The target was a bacterial putative Se/S carrier protein-like domain-containing protein: MAQGVILFPSIHFALRAEKLVKQKGILHKLIPVPRHLSSDCGVCLRVPWEKKEEVLGILGQGSVKVDGAHPLPDKS

The starting antibody Fv, its heavy (HC) and light (LC) chains each numbered sequentially, was: VH: EVQLVQSGAEVKKPGSSVKVSCKASGGTIKNSNISWVRQAPGQGLEWMGGIITLLDSTNYAQKFQGRVTITADESTSTAYMELSSLRSEDTAVYYCARQGADPTGKISWGQGTLVTVSS VL: NFMLTQPHSVSESPGKTVTISCTRSSGSIGSSNVYWYQQRPGSAPTTVIYRNNNRPSGVPDRFSGSIDSSSNSASLTISGLKTEDEADYYCQSSENGAKLWVFGGGTKLTVL

Backbone model:
């Protein structure tokens, strides 16, 4: 299953995102920002990449600020 | 607003260790990024390392790898920096800096702790 | 890893405007956010700009921050200079998801 991460400007928004995504039953985890990416808070939300648009929609409706969304390298 | 209160000044001999504390007053270090920064007399700011408390993840500047240990105790809202094998060039003011879980993500600074290393 | 280069000193008269540059040696200045700290003699640093161009409450609006991609630099601009603005100023950025902080060398601002 392909994964991706959502980046946030602060831990505040990362925690709010986790709460909202959890309430919708979407698979997720807060992880350290991968080495090839950067954010101020060092914490990002990992989600299934096929759920990216649904997650961004949920976060937008919850007024969660987002700094970006990036796919993670897939193992083949 | 969370205030960072650091432990008092210390005088140390070469070869010893020092452990500086940084207590968050009026709040918590839970879900915080805590960095340690030092400043030798007349010099600029030098990052030593930090901890992402949410993930219990530490990172150290290469210069200090092997000599510095950064920890956090959420029950007392206190972060610690321990520097071992002290030398005279470690004489500096040591600061903690915190980025908490507020929406701005702004960084607050402790008052600083002078550590003097002399024979 | 990258370095942030600042001028060693700048000076300007009260009421005028000064700009302090912070140039990134490798990689894009825009790949991470820039913070600015003010440090008066004998005091701890305080944040005057966070996340490129935002002011903490209590910081006067004559302080502003900007990013210039063409010169790969950030700038702190202080308009309407006051003698109380005389201090050292440091830029700071990060790499690897806030895991590594990098400071500029610092700039001494003198208000003549």
């Amino acid at each position: 299953m392909a994964q991706g991460v959502i980046l946030f400007p602060s831990i505040h928004f990362a925690l709010r995102a986790e709460k909202l995504v959890k309430q919708k039953g979407i698979l997720h985890k807060l992880i350290p920002v991968p080495r090839h990416l950067s954010s101020d808070c060092g914490v990002c939300l990992r989600v299934p990449w096929e759920k990216k648009e649904e997650v961004l929609g949920i976060l937008g409706q919850g007024s969660v600020k987002v700094d970006g969304a990036h796919p993670l390298p897939d193992k083949s | 607003e969370v205030q960072l209160v650091q432990s008092g000044a210390e005088v140390k001999k070469p070869g010893s260790s020092v452990k500086v504390s940084c207590k968050a007053s009026g709040g918590t270090i839970k879900n915080s990024n805590i960095s340690w920064v030092r400043q030798a007399p007349g010099q600029g700011l030098e990052w030593m390392g930090g901890i992402i408390t949410l993930l219990d993840s530490t990172n150290y500047a290469q210069k200090f790898q092997g000599r510095v240990t950064i920890t956090a105790d959420e029950s007392t809202s206190t972060a610690y920096m321990e520097l071992s094998s002290l030398r005279s060039e470690d004489t500096a003011v040591y600061y903690c800096a915190r980025q908490g879980a507020d929406p701005t993500g702004k960084i607050s600074w402790g008052q600083g702790t002078l550590v003097t290393v002399s024979s | 890893n990258f370095m942030l280069t600042q001028p060693h000193s700048v000076s300007e008269s009260p009421g005028k405007t000064v700009t302090i540059s912070c140039t990134r040696s490798s990689g894009s200045i825009g790949s991470s956010n820039v913070y600015w700290y003010q440090q008066r003699p004998g005091s701890a640093p305080t944040t005057v700009i966070y996340r490129n161009n935002n002011r903490p409450s209590g910081v006067p609006d004559r302080f502003s921050g900007s990013i210039d991609s063409s010169s790969n630099s950030a700038s702190l601009t202080i308009s309407g200079l006051k003698t109380e603005d005389e201090a050292d100023y440091y830029c700071q950025s990060s790499e690897n998801g806030a895991k590594l902080w990098v400071f500029g060398g610092g700039t001494k601002l003198t208000v003549l």

All structures and binding outcomes here were predicted by computation, and none was measured experimentally.

## Variant 1: HC L54T

HC Leu54, in CDR-H2, rested against the target's Leu15 and Val43. With threonine there, the modelled interface deteriorated. The new residue only grazed target Ile11, Leu15 and Leu30, and was probably too short and polar to cover this hydrophobic patch.

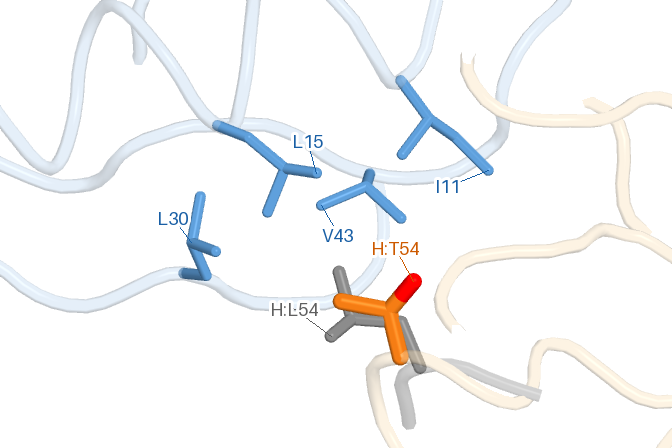
HC L54T is shown with the old side chain in gray, the new in orange, and target Ile11, Leu15, Leu30 and Val43 in blue. Each close-up shows one of several predicted models, with close polar atoms joined by dashes; the text goes by what most predictions agree on, which may be fewer bonds.

## Variant 2: LC R51Y + G97P

LC Arg51, in CDR-L2, formed salt bridges with target Asp40 and Asp67, and both touched Pro9 and hydrogen-bonded to its backbone. LC Gly97, in CDR-L3, shared a backbone hydrogen bond with target Gly42. Mutating both made the modelled interface deteriorate, and the binder could not be placed reliably. Tyrosine lacks the charge and proline the backbone NH, so either could have been responsible.

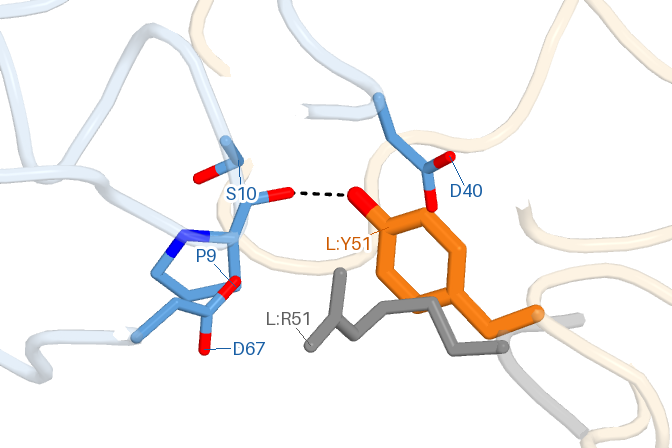
LC R51Y is shown with target Pro9, Ser10, Asp40 and Asp67.

## Variant 3: HC Q99R

HC Gln99, in CDR-H3, only brushed target Asp40 and Cys41. The modelled interface improved with arginine, making this the best design so far. HC Arg99 lay against target Asp40 and hydrogen-bonded to its backbone, while LC Ser32 gained a hydrogen bond to target Ser38. Arginine's reach likely helped, and its charge may have suited the acidic neighbor, although no salt bridge appeared.

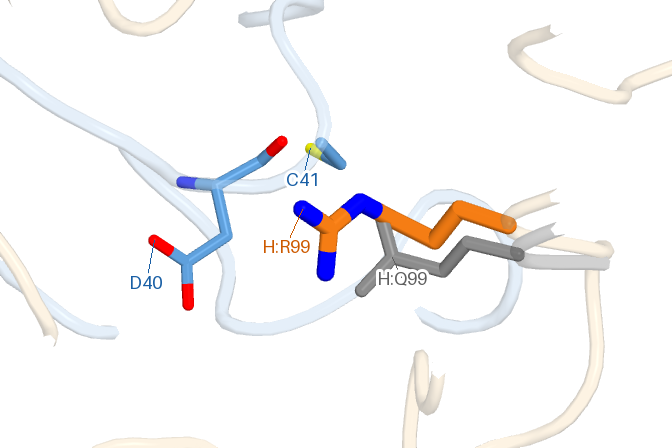
HC Q99R appears beside target Asp40 and Cys41.

## Variant 4: HC L54I + LC N96W

HC Leu54 contacted target Leu15 and Val43, and LC Asn96, in CDR-L3, leaned on target Arg35. Relative to the best design so far, the modelled interface deteriorated. Tryptophan still met Arg35, but isoleucine lost Val43, and hydrogen bonds from LC Ser32 and LC Lys99 to the target disappeared. Altered branching or added bulk may have disturbed the fit.

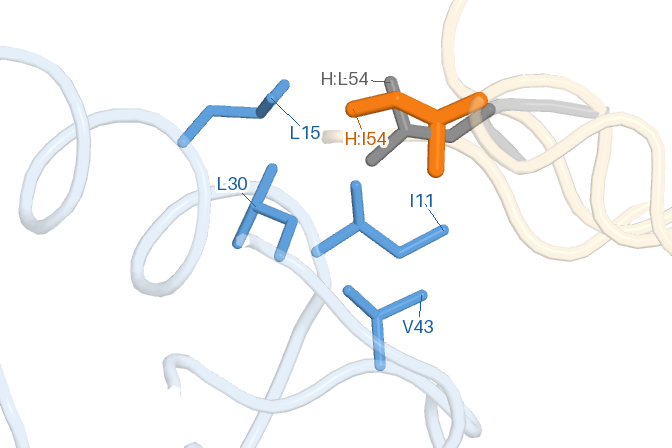
HC L54I is drawn with target Ile11, Leu15, Leu30 and Val43.

## Variant 5: HC D102G

HC Asp102, in CDR-H3, made only glancing contact with target Ser10 and His12. When it became glycine, the modelled interface deteriorated. Local contacts stayed similar, yet the same LC hydrogen bonds vanished. Glycine may have loosened the loop, though the contacts did not establish a cause.

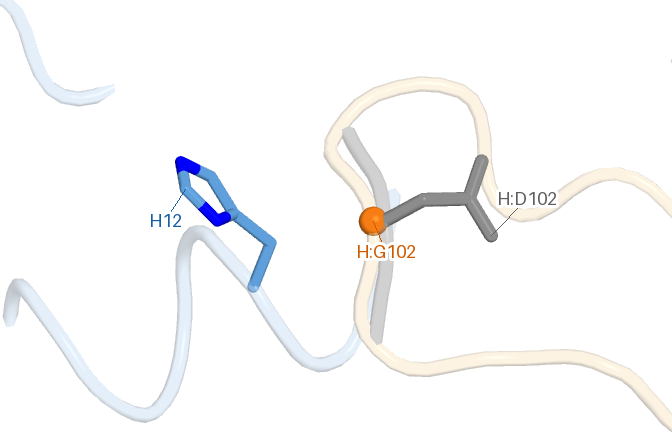
HC D102G is shown near target His12.

## Variant 6: LC Y35R + N96Q

LC Tyr35, in CDR-L1, pressed against target Asp40 and hydrogen-bonded to it, while LC Asn96 touched target Arg35. The result was a deterioration of the modelled interface. The new arginine formed a salt bridge with Asp40, but glutamine merely skimmed target Arg35 and Leu37, and LC Lys99 lost its bond to target Val33. The added charge pair apparently did not compensate.

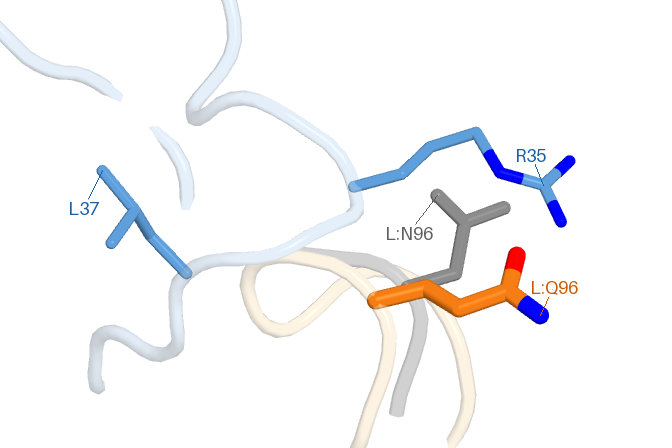
LC N96Q appears with target Arg35 and Leu37.

## Variant 7: LC R51G + N96H

LC Arg51 engaged target Pro9, Asp40 and Asp67, and LC Asn96 met target Arg35. The modelled interface deteriorated on replacing them. Histidine preserved the Arg35 contact, whereas glycine made no lasting contact, and LC Ala98 and Lys99 also lost interactions. Removal of the salt bridges was the likeliest cause, though it was not tested alone.

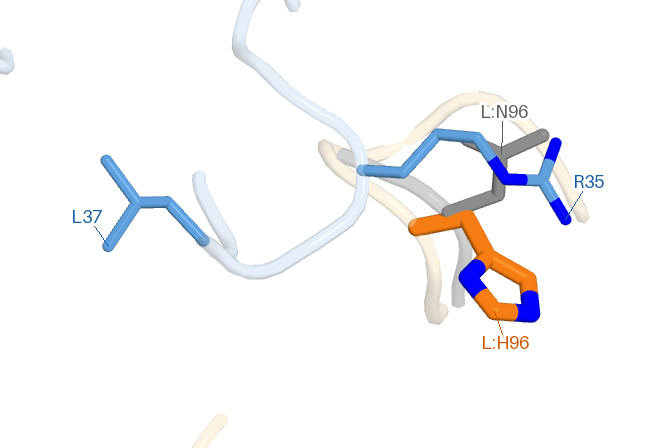
LC N96H is drawn beside target Arg35 and Leu37.

## Variant 8: LC A98G

LC Ala98, in CDR-L3, sat against target Ser39 and Asp40. Removing its methyl group improved the modelled interface, and the mutation joined HC Q99R in the best design so far. Glycine scarcely reached either residue, and LC Ser32 lost its bond to target Ser38, so contacts did not explain the gain. Perhaps the loop settled more easily without a side chain.

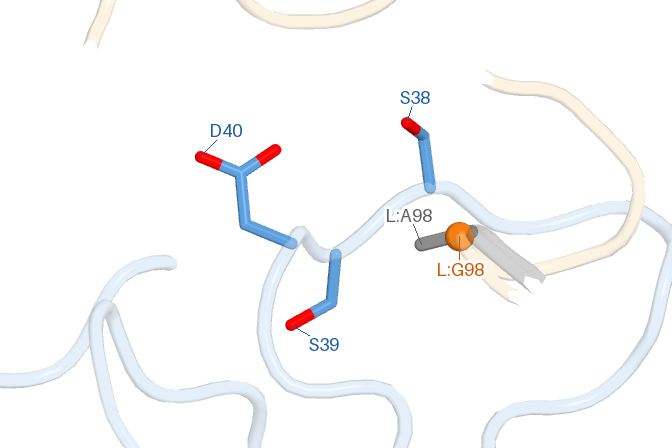
LC A98G is shown with target Ser38, Ser39 and Asp40.

## Variant 9: HC S57Y + LC N54E

HC Ser57, in CDR-H2, grazed target Pro32, while LC Asn54, in CDR-L2, had no consistent partner. The modelled interface improved, and both mutations were carried forward. Tyrosine and LC Lys99 now lay against Pro32, and HC Ile52 took over HC Leu54's contact with target Val43. The glutamate stayed unengaged. Aromatic rings pack well on proline, making tyrosine the plausible contributor, but no variant separated the two.

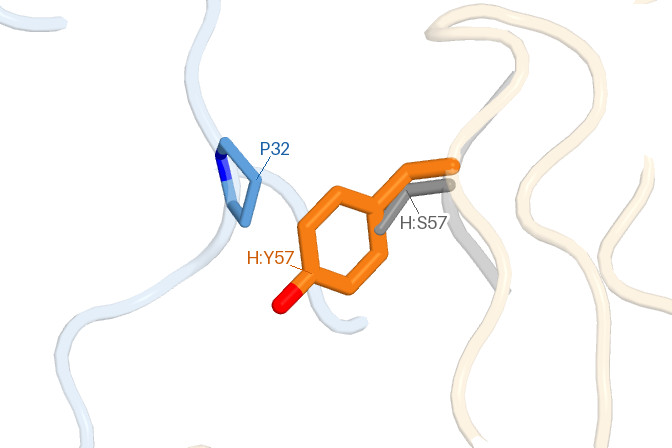
HC S57Y appears next to target Pro32.

## Variant 10: HC L55P + G105Y

HC Leu55, in CDR-H2, nestled among target Leu30, Ile31, Pro32 and Val43, and HC Gly105, in CDR-H3, brushed target Ser10. Here the modelled interface deteriorated sharply, and no dependable binding geometry emerged. Proline could have disrupted the hydrophobic packing, or tyrosine could have crowded CDR-H3.

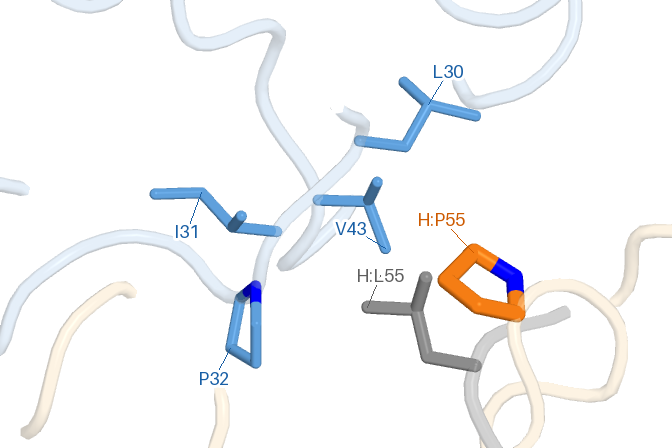
HC L55P is drawn with target Leu30, Ile31, Pro32 and Val43.

## Variant 11: LC E95Y

LC Glu95, in CDR-L3, had no stable contact with the target. Tyrosine left the modelled interface essentially unchanged and was not kept. It found no partner either, which probably explained the tolerance, although HC Ile52 slipped off target Val43.

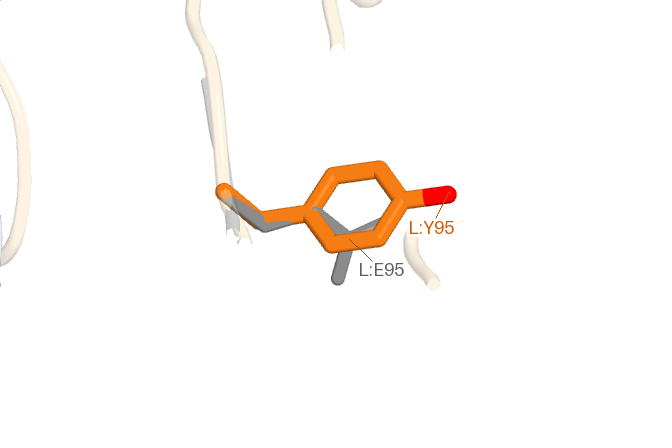
LC E95Y is shown with no target residue close enough to draw.

## Variant 12: HC R99I + LC S32I

HC Arg99 held the backbone of target Asp40, while LC Ser32, in CDR-L1, by now only skimmed target Ser38. With isoleucine at both positions, the modelled interface deteriorated. LC Ile32 remained marginal, and HC Ile99 hardly reached target Ile11 and Asp40. LC Gly98 gained a backbone bond to target Ser39, but losing arginine's hydrogen bond and packing probably outweighed it.

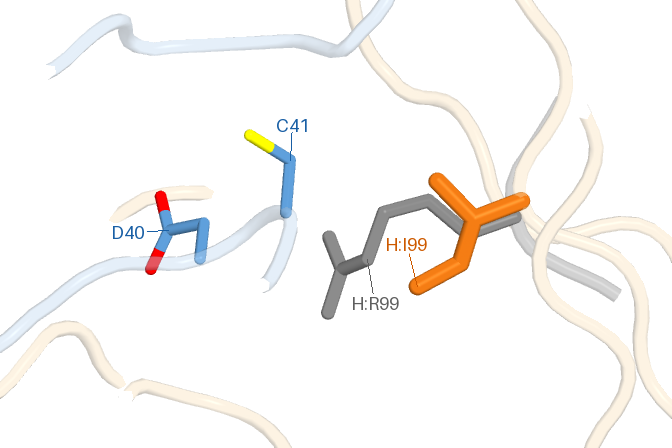
HC R99I appears with target Asp40 and Cys41.

## Variant 13: HC N33M + LC G98T

HC Asn33, in CDR-H1, hydrogen-bonded to the backbone of target Cys41, and LC Gly98 lightly touched target Ser39 and Asp40. A large deterioration of the modelled interface followed. Methionine contacted target Cys41 and Gly42 without the bond, while threonine met Ser39 and Asp40 and bonded to the Ser39 backbone. HC Ile52 and LC Lys99 lost packing, suggesting that added bulk displaced neighboring contacts.

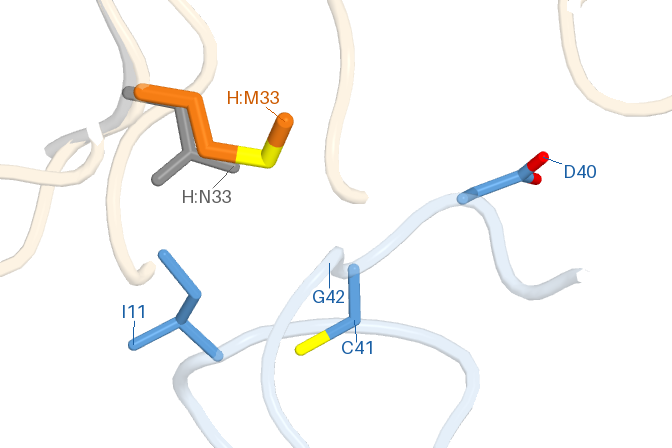
HC N33M is shown among target Ile11, Asp40, Cys41 and Gly42.

## Variant 14: HC K106I

HC Lys106, in CDR-H3, made no persistent target contact. The modelled interface held about steady with isoleucine, so the best design so far stood. The new side chain was equally unengaged, and charge seemed to matter little here.

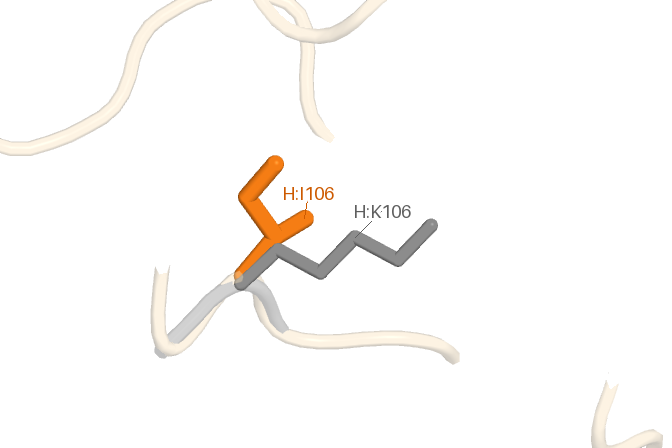
HC K106I appears with no target residue within drawing range.

## Variant 15: LC G97K

LC Gly97 at this stage shared a backbone hydrogen bond with target Leu37. Lysine caused the modelled interface to deteriorate severely. The bond vanished, lysine only grazed target Arg35, and LC Asn96 and Lys99 lost their packing. The loop probably needed a backbone shape or close approach that glycine allowed.

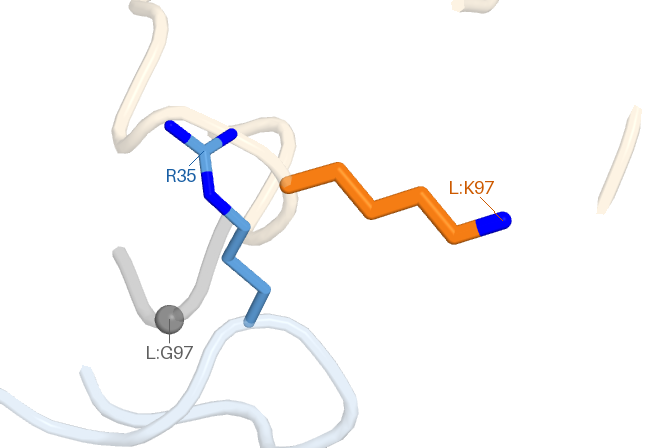
LC G97K is shown near target Arg35, with the old binder laid onto the new pose.

## Variant 16: HC L55R + LC R51H

HC Leu55 covered target Leu30, Ile31, Pro32 and Val43, while LC Arg51 paired with target Asp40 and Asp67. The modelled interface deteriorated greatly. The new arginine bonded to the backbone of target Leu30 but approached the positive Lys29, and histidine lost the salt bridges. HC Ala101 also lost its bond to target His12. Repulsion, lost hydrophobic packing and lost charge pairing may all have contributed.

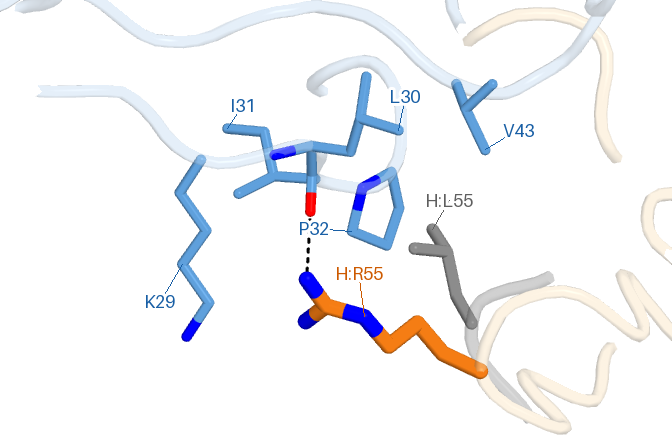
HC L55R is drawn with target Lys29, Leu30, Ile31, Pro32 and Val43.

## What the predictions favored

The best design overall was variant 9, carrying HC S57Y + Q99R and LC N54E + A98G, and its modelled interface was confidently predicted and greatly improved over the start: VH: EVQLVQSGAEVKKPGSSVKVSCKASGGTIKNSNISWVRQAPGQGLEWMGGIITLLDYTNYAQKFQGRVTITADESTSTAYMELSSLRSEDTAVYYCARRGADPTGKISWGQGTLVTVSS VL: NFMLTQPHSVSESPGKTVTISCTRSSGSIGSSNVYWYQQRPGSAPTTVIYRNNERPSGVPDRFSGSIDSSSNSASLTISGLKTEDEADYYCQSSENGGKLWVFGGGTKLTVL

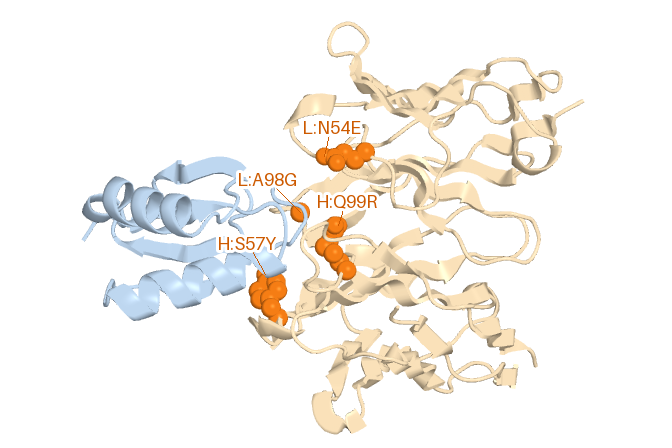
The whole final complex shows the target in pale blue, the binder in pale orange and the side chains that differ from the start as orange spheres.

Around target Asp40, the predictions favored positive and hydrogen-bonding side chains: LC Arg51, which also reached target Asp67, along with LC Asn33, LC Tyr35 and HC Arg99. Next to these, HC Asn33 held the backbone of target Cys41.

The target's nonpolar surface was best matched by HC Leu54 on Leu15, HC Ile52 and Leu55 around Val43, HC Tyr57 on Pro32, and HC Pro103 on His12 and Phe13. Beside the target loop from Leu37 to Asp40, glycine was preferred at LC positions 97 and 98.

Mutations at the unengaged HC Lys106 and LC Glu95 made little difference. The predictions disfavored threonine at HC 54, glycine at HC 102 and especially lysine at LC 97. Paired mutations also argued, less directly, against removing LC Arg51, putting proline or arginine at HC 55, or trading well-placed hydrogen bonds for extra bulk or charge.